# Substitutions in an antibody against a DUF779 protein

The target is a DUF779 domain-containing protein from Actinomycetes: MTRSLPADVLDVLDTVLRRDNPVHRALRRQVPHLKICNRCACGCGTAFFELDTTAVERVASAGSRTVVAADAQLYTDEGECVGEVLVFTHDGYLSWLEVCSLSDEVEVTLSAARRWLQSNMDADN

The starting antibody Fv, with heavy (HC) and light (LC) chains each numbered sequentially: VH: EVQLVESGGGLVQPGGSLRLSCAASGFTFSDAFYNWVRQAPGKGLEWVGQIEHEFLGYTTHYAESVKGRFTISRDDSKNSLYLQMNSLKTEDTAVYYCARRQVGSRGLDYWGQGTTVTVSS VL: DIVMTQTPLSLSVTPGQPASISCKSSQSLLYSESYYYLNWVLQKPGQSPQRLIYEASKRASGVPDRFSGSGSGTDFTLKISRVEAEDVGVYYCMQDYDLWTFGQGTKLEIK

Predicted complex (target, then binder):
Amino acid sequence: MTRSLPADVLDVLDTVLRRDNPVHRALRRQVPHLKICNRCACGCGTAFFELDTTAVERVASAGSRTVVAADAQLYTDEGECVGEVLVFTHDGYLSWLEVCSLSDEVEVTLSAARRWLQSNMDADN
Amino acid sequence: EVQLVESGGGLVQPGGSLRLSCAASGFTFSDAFYNWVRQAPGKGLEWVGQIEHEFLGYTTHYAESVKGRFTISRDDSKNSLYLQMNSLKTEDTAVYYCARRQVGSRGLDYWGQGTTVTVSS
Amino acid sequence: DIVMTQTPLSLSVTPGQPASISCKSSQSLLYSESYYYLNWVLQKPGQSPQRLIYEASKRASGVPDRFSGSGSGTDFTLKISRVEAEDVGVYYCMQDYDLWTFGQGTKLEIK
Repeated sequence: MTRSLPADVLDVLDTVLRRDNPVHRALRRQVPHLKICNRCACGCGTAFFELDTTAVERVASAGSRTVVAADAQLYTDEGECVGEVLVFTHDGYLSWLEVCSLSDEVEVTLSAARRWLQSNMDADN
Repeated sequence: EVQLVESGGGLVQPGGSLRLSCAASGFTFSDAFYNWVRQAPGKGLEWVGQIEHEFLGYTTHYAESVKGRFTISRDDSKNSLYLQMNSLKTEDTAVYYCARRQVGSRGLDYWGQGTTVTVSS
Repeated sequence: DIVMTQTPLSLSVTPGQPASISCKSSQSLLYSESYYYLNWVLQKPGQSPQRLIYEASKRASGVPDRFSGSGSGTDFTLKISRVEAEDVGVYYCMQDYDLWTFGQGTKLEIK
């Protein structure tokens, strides 16, 4: 089965959904059930998910259909903030992972974000 | 270059119909939610409606003031957003903007320049 | 429906002086302890609206640092530390937590 998420998607989700709170814990339980149904055509690595909603519990939303459930700012090895990643839910289910660029000079992709997020964790811990 | 360009505005009588278009270029159109926003002469901004992307079934939402009269649609193969306006009233007179839903990104402005709709006898 | 209430609705300011605009939402715009669904939008005379502040306090690209946003779940403030002639226009707060809702707008003019 080609049912595991690509490493760039999985590693970023694991990093950004790491808070010890009920929302992130519930969303992390959804991650093994995700399949990618599409990616952004631009090559940035933004990934859209599908999910069997009968297989996992819905995380209650506070009055919103679509919510940013987690985000992280992206810093280069030189310390420049060049973008962010955002995890979206829709109706309490993981829906897509978005990569946003704040730079015209540095290419911001999910692969780069994966590396920068891991590097920052290693340096601080 | 990122652009959203509205067209199709004009003069129409009360009870009439008009279809607005919004053409997108310079970014991936299919991945986003789109909104219509209007501004009556001398008044503030008023949200009109929203359409979601394909992977959420293109679901639409409308302000109560236009529900049942206006229909939002999109054609991702043409990078285009549409607003079908029926049973127009004088209070629908406004400049109509299309806008991409923008969350968490830096401030690249994804608003169009607007198209004017005048509903008058 | 989330209601956004701005005060004041009009400001007349001497150049170089500070300005402050308040926005209140009828419910919290903070999600997951980290994301504020509050934006400030500026419409200069004869122009389309443009985003000024996102996530309550983050400046959009090209926005001068004399603009700052702050606030908590329902109470938000936009401040201009030193008003300049180019700041003339109508400022809207806008929530994008549950669809979109705009405040009434605050018209800023120079004395």

All structures and binding effects here are computed, not measured, and may be mistaken.

## What do HC Thr28 to Asp and HC Arg101 to Tyr do?

They are predicted to be tolerated, with no real gain, so the starting design remains the incumbent. The old side chains only graze target Cys42 and Phe88, and neither replacement makes a lasting contact.

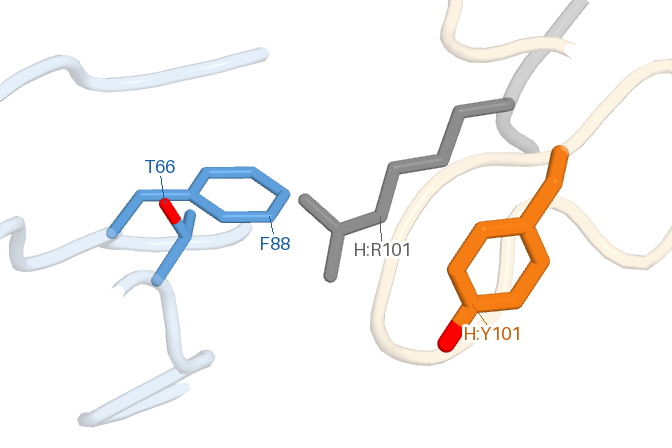
HC Arg101 to Tyr near target Thr66 and Phe88, with the old side chain gray, the new one orange and target residues blue. Here and below, any dashes link polar atoms that lie close in one sampled model; the discussion ignores those that don't recur across predictions.

## How do HC Phe33 to Leu and HC Arg101 to Glu fare?

The calculation strongly disfavors them. HC Phe33 lies against target Thr66 and Trp96, whereas the variant cannot be placed reliably. Losing the ring, reversing the charge at HC 101, or both could be responsible.

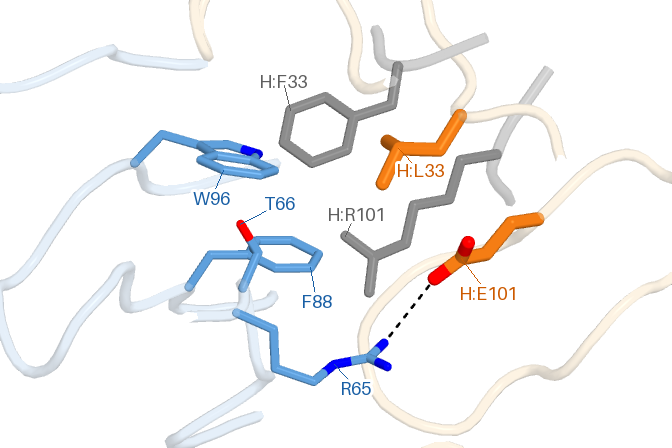
HC Arg101 to Glu and HC Phe33 to Leu, with target Arg65, Thr66, Phe88 and Trp96.

## What about HC Phe33 to Val with LC Tyr35 to Val?

This pair is predicted to be very damaging, and no trustworthy complex emerges. Valine is probably too short to replace the rings that meet target Thr66 and Trp96 (HC Phe33) and Val68 (LC Tyr35).

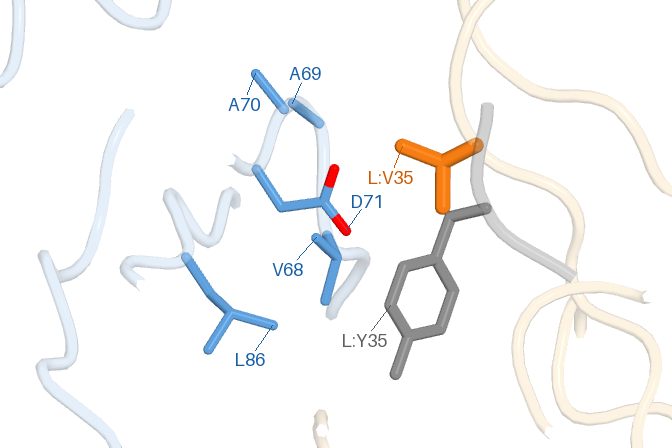
LC Tyr35 to Val beside target Val68, Asp71 and Leu86.

## What follows from HC Phe33 to Asn, LC Tyr31 to Val and LC Tyr35 to Leu?

Predicted binding diminishes sharply, and the pose is uncertain. This round also removes the ring of LC Tyr31 from target Val67, Val68 and Ala69. Every replacement of HC Phe33 has fared badly, suggesting that its ring matters, though none is tested alone.

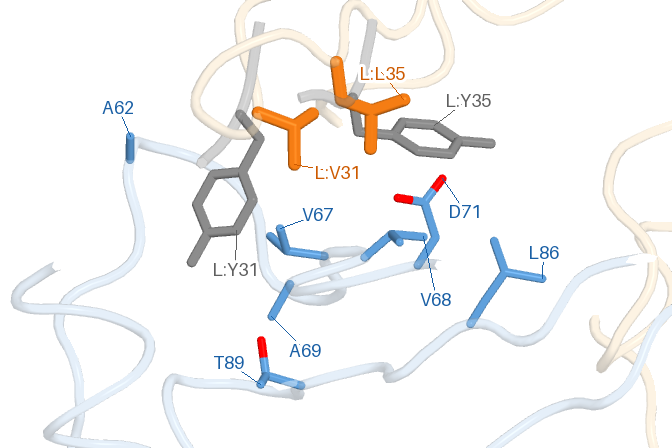
LC Tyr31 to Val and LC Tyr35 to Leu, overlaid on the incumbent's pose near target Val67, Val68 and Ala69.

## What comes of HC Leu56 to Met, HC Arg106 to Glu and LC Tyr97 to Trp?

The set is heavily disfavored by the calculation. In the incumbent, HC Leu56 meets target His90 and Trp96, HC Arg106 meets Leu102, and LC Tyr97 hydrogen-bonds with Ala62 and Ser64. Without a dependable new pose, the cause stays unclear.

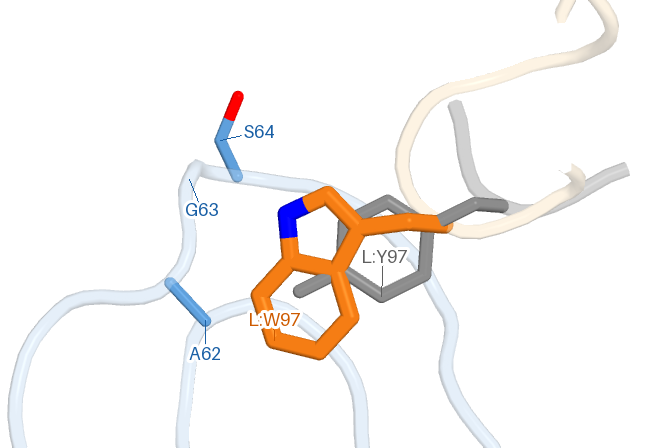
LC Tyr97 to Trp beside target Ala62, Gly63 and Ser64.

## How does the interface respond to HC Val103 to Leu and LC Tyr31 to Glu?

The modelled interface improves, and this variant becomes the incumbent. The longer HC Leu103 trades target Phe88 for Cys40 and Phe48, plausibly a good hydrophobic fit. LC Glu31 keeps target Val67 but releases Val68 and Ala69. Meanwhile, HC Asp31 gains hydrogen bonds to the target backbone at Ala41 and Cys42. Neither substitution can be credited alone.

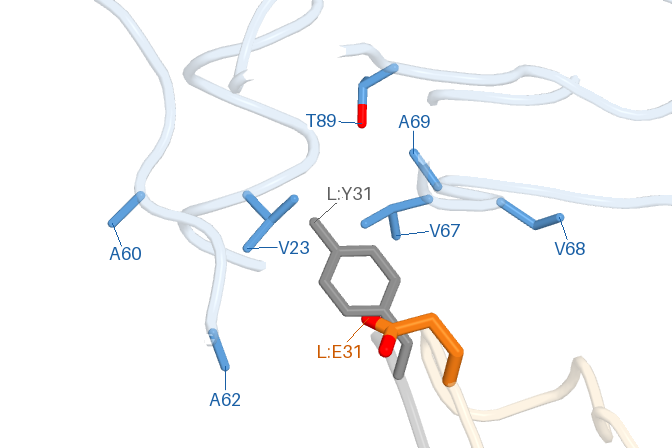
LC Tyr31 to Glu beside target Val67, Val68 and Ala69.

## What happens with LC Ser34 to Glu and LC Lys58 to Thr?

They are predicted to diminish binding and are dropped. LC Ser34 hydrogen-bonds to target Asp71; glutamate gains a salt bridge with target Arg19 but brings a like charge near Asp71. LC Thr58 only brushes target Leu102, losing the lysine's contact with Gln73 and salt bridge with Glu84. Both changes seem poorly matched to this acidic patch.

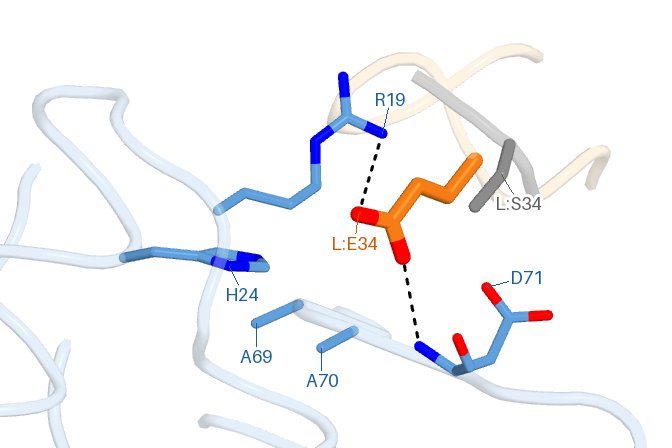
LC Ser34 to Glu near target Arg19 and Asp71.

## Where do HC Glu54 to Lys and HC Phe55 to Tyr lead?

The modelled interface deteriorates, so the incumbent stays. HC 54 has no stable target contact either way, and both rings at HC 55 rest on target Asn38 and Phe48. LC Ser32 loses hydrogen bonds to the target backbone, but the local contacts do not explain the result.

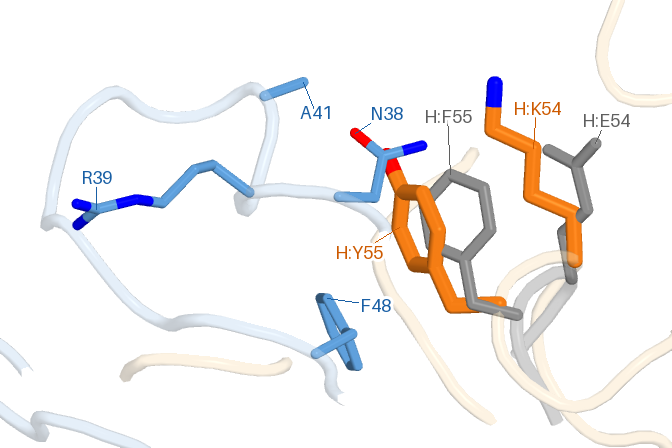
HC Phe55 to Tyr and HC Glu54 to Lys, with target Asn38 and Phe48.

## What is the effect of HC Ser105 to Gln and LC Trp100 to Tyr?

The calculation favors the pair, and both carry forward. HC Gln105 skims target Cys100 and Ser101, as the serine does, and also Glu98. Neither residue at LC 100 engages the target steadily. LC Ser32 gains a hydrogen bond to target Asp71, but other contacts vanish, leaving no clear explanation.

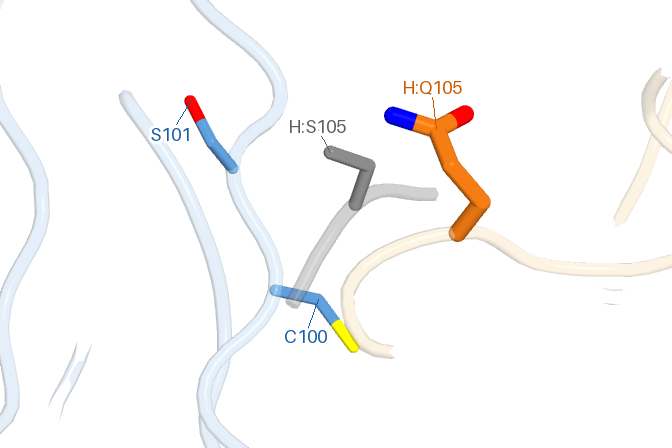
HC Ser105 to Gln beside target Cys100 and Ser101.

## How do HC Glu52 to Ile and LC Tyr35 to Met turn out?

They are predicted to be damaging and are not kept. HC 52 hardly reaches target Thr66 in either form. LC Met35 leaves the tyrosine's hydrophobic partners, target Val68 and Leu86, for Asp71, Ala72, Gln73 and Glu84, a largely polar surface that probably suits it less.

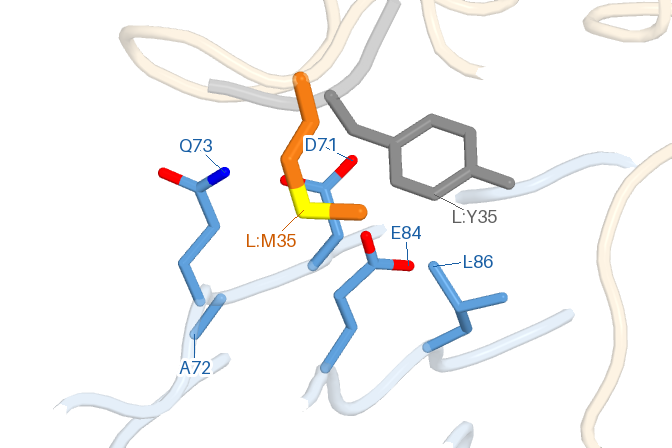
LC Tyr35 to Met near target Asp71, Gln73, Glu84 and Leu86, with the old binder overlaid on the new pose.

## What do HC Asp31 to His and LC Glu31 to Tyr bring?

Predicted binding falls, and the incumbent holds. LC Tyr31 recovers target Val68 and Ala69. HC His31 still touches target Cys40 but lacks the aspartate's hydrogen bonds to the Ala41 and Cys42 backbone. That loop may prefer a compact acceptor, although the light-chain reversal could also contribute.

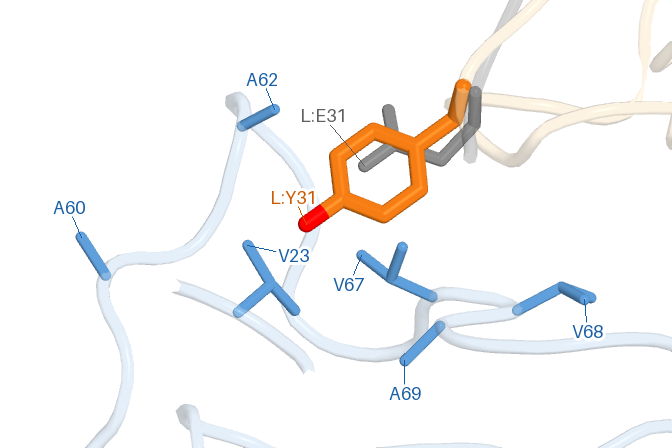
LC Glu31 to Tyr beside target Val67, Val68 and Ala69.

## What if HC Arg101 to Tyr is paired with HC Leu103 to Val?

The modelled interface deteriorates greatly, and both are discarded. HC Arg101 now forms a salt bridge with target Glu98, whereas tyrosine merely grazes Phe88. HC Val103 still reaches target Phe48, but HC His53 and HC Leu56 lose it. The same tyrosine and valine are tolerated together in the first round, so their cost apparently depends on the surrounding design.

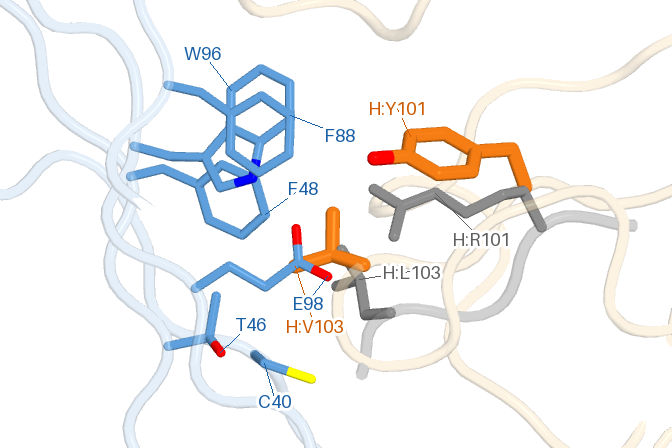
HC Leu103 to Val and HC Arg101 to Tyr, with target Phe48, Phe88 and Glu98.

## What results from HC Phe55 to Tyr, LC Tyr36 to Thr and LC Tyr54 to Ile?

Together they are predicted to boost binding, giving a new incumbent. HC Tyr55 retains target Asn38 and Phe48, LC 36 has no steady contact before or after, and LC Ile54 eases off target Leu102. The gain may be indirect: HC Gly104 forms a backbone hydrogen bond with target Ser101, HC Arg106 meets Cys100, and LC Ser61 hydrogen-bonds to Asp104. HC Tyr55 also appears in a disfavored pair, so it is not evidently the cause.

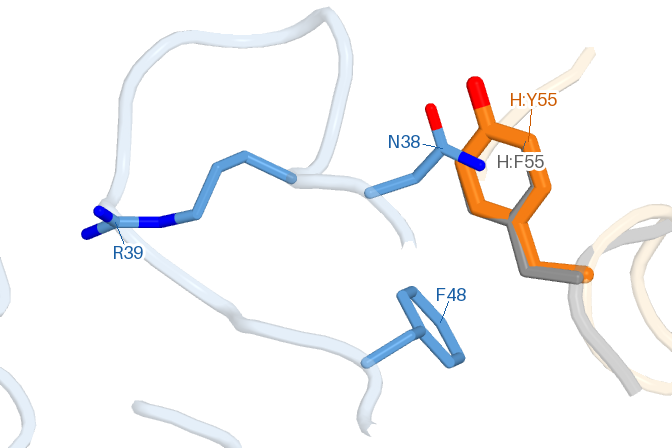
HC Phe55 to Tyr beside target Asn38, Arg39 and Phe48.

## How do HC Leu103 to His and LC Tyr97 to Leu compare with the incumbent?

They are strongly disfavored by the calculation. HC His103 hydrogen-bonds to target Thr46 but loses Phe48, and HC Asp31 loses its hold on target Ala41 and Cys42. A polar ring may unsettle this corner. LC 97 only shifts a faint contact from target Ala62 to Val67.

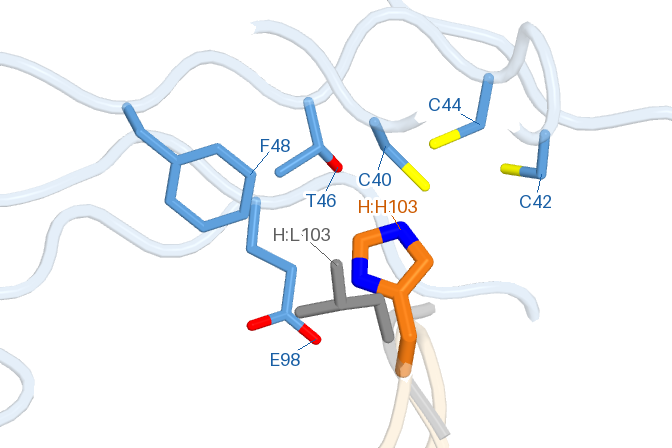
HC Leu103 to His among target Cys40, Cys44, Thr46, Phe48 and Glu98.

## What changes with HC His53 to Glu and LC Glu55 to Lys?

Predicted binding drops steeply, so neither is retained. LC Lys55 removes a like-charge pairing with target Glu84 and hydrogen-bonds to Gln73, which looks helpful. HC Glu53 keeps the histidine's contact with target Phe48, but a carboxylate against that ring may be costly. The contacts do not settle the cause.

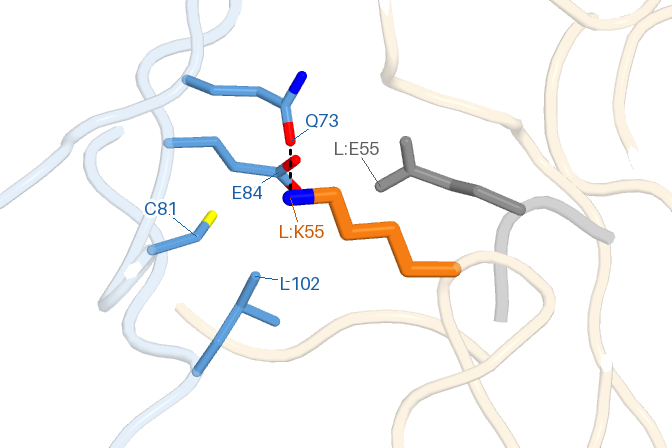
LC Glu55 to Lys near target Gln73, Glu84 and Leu102.

## Which substitutions make up the final design?

The best design comes from round thirteen and is strongly favored over the start by the calculation. It carries HC Phe55 to Tyr, HC Val103 to Leu, HC Ser105 to Gln, LC Tyr31 to Glu, LC Tyr36 to Thr, LC Tyr54 to Ile and LC Trp100 to Tyr.

Its sequence: VH: EVQLVESGGGLVQPGGSLRLSCAASGFTFSDAFYNWVRQAPGKGLEWVGQIEHEYLGYTTHYAESVKGRFTISRDDSKNSLYLQMNSLKTEDTAVYYCARRQLGQRGLDYWGQGTTVTVSS VL: DIVMTQTPLSLSVTPGQPASISCKSSQSLLESESYTYLNWVLQKPGQSPQRLIIEASKRASGVPDRFSGSGSGTDFTLKISRVEAEDVGVYYCMQDYDLYTFGQGTKLEIK

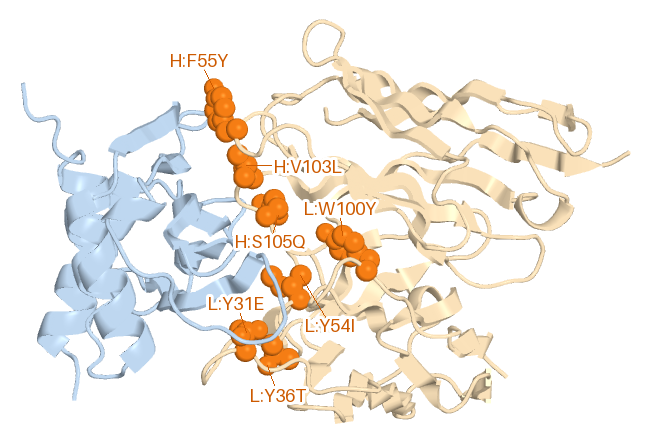
The final complex, with the target pale blue, the binder pale orange and substituted side chains as orange spheres.

## What does this target want from a binder?

The predictions favor rings and hydrophobic side chains over target Phe48 and Trp96, supplied by HC Phe33, HC His53, HC Leu56, HC Leu103 and an aromatic at HC 55. LC Tyr35 and LC Tyr37 similarly cover target Val68.

Around these, they favor matched polar partners: HC Asp31 for the target backbone at Ala41 and Cys42, HC Gly104 for Ser101, HC Arg101 for Glu98, LC Lys58 for Glu84, and neutral LC Ser34 for Asp71.

They disfavor variants that remove the ring at HC 33 or LC 35, put histidine at HC 103, place an acid at HC 53 or LC 34, or give up the salt bridges. Because every round combines substitutions, each single-position preference remains an inference.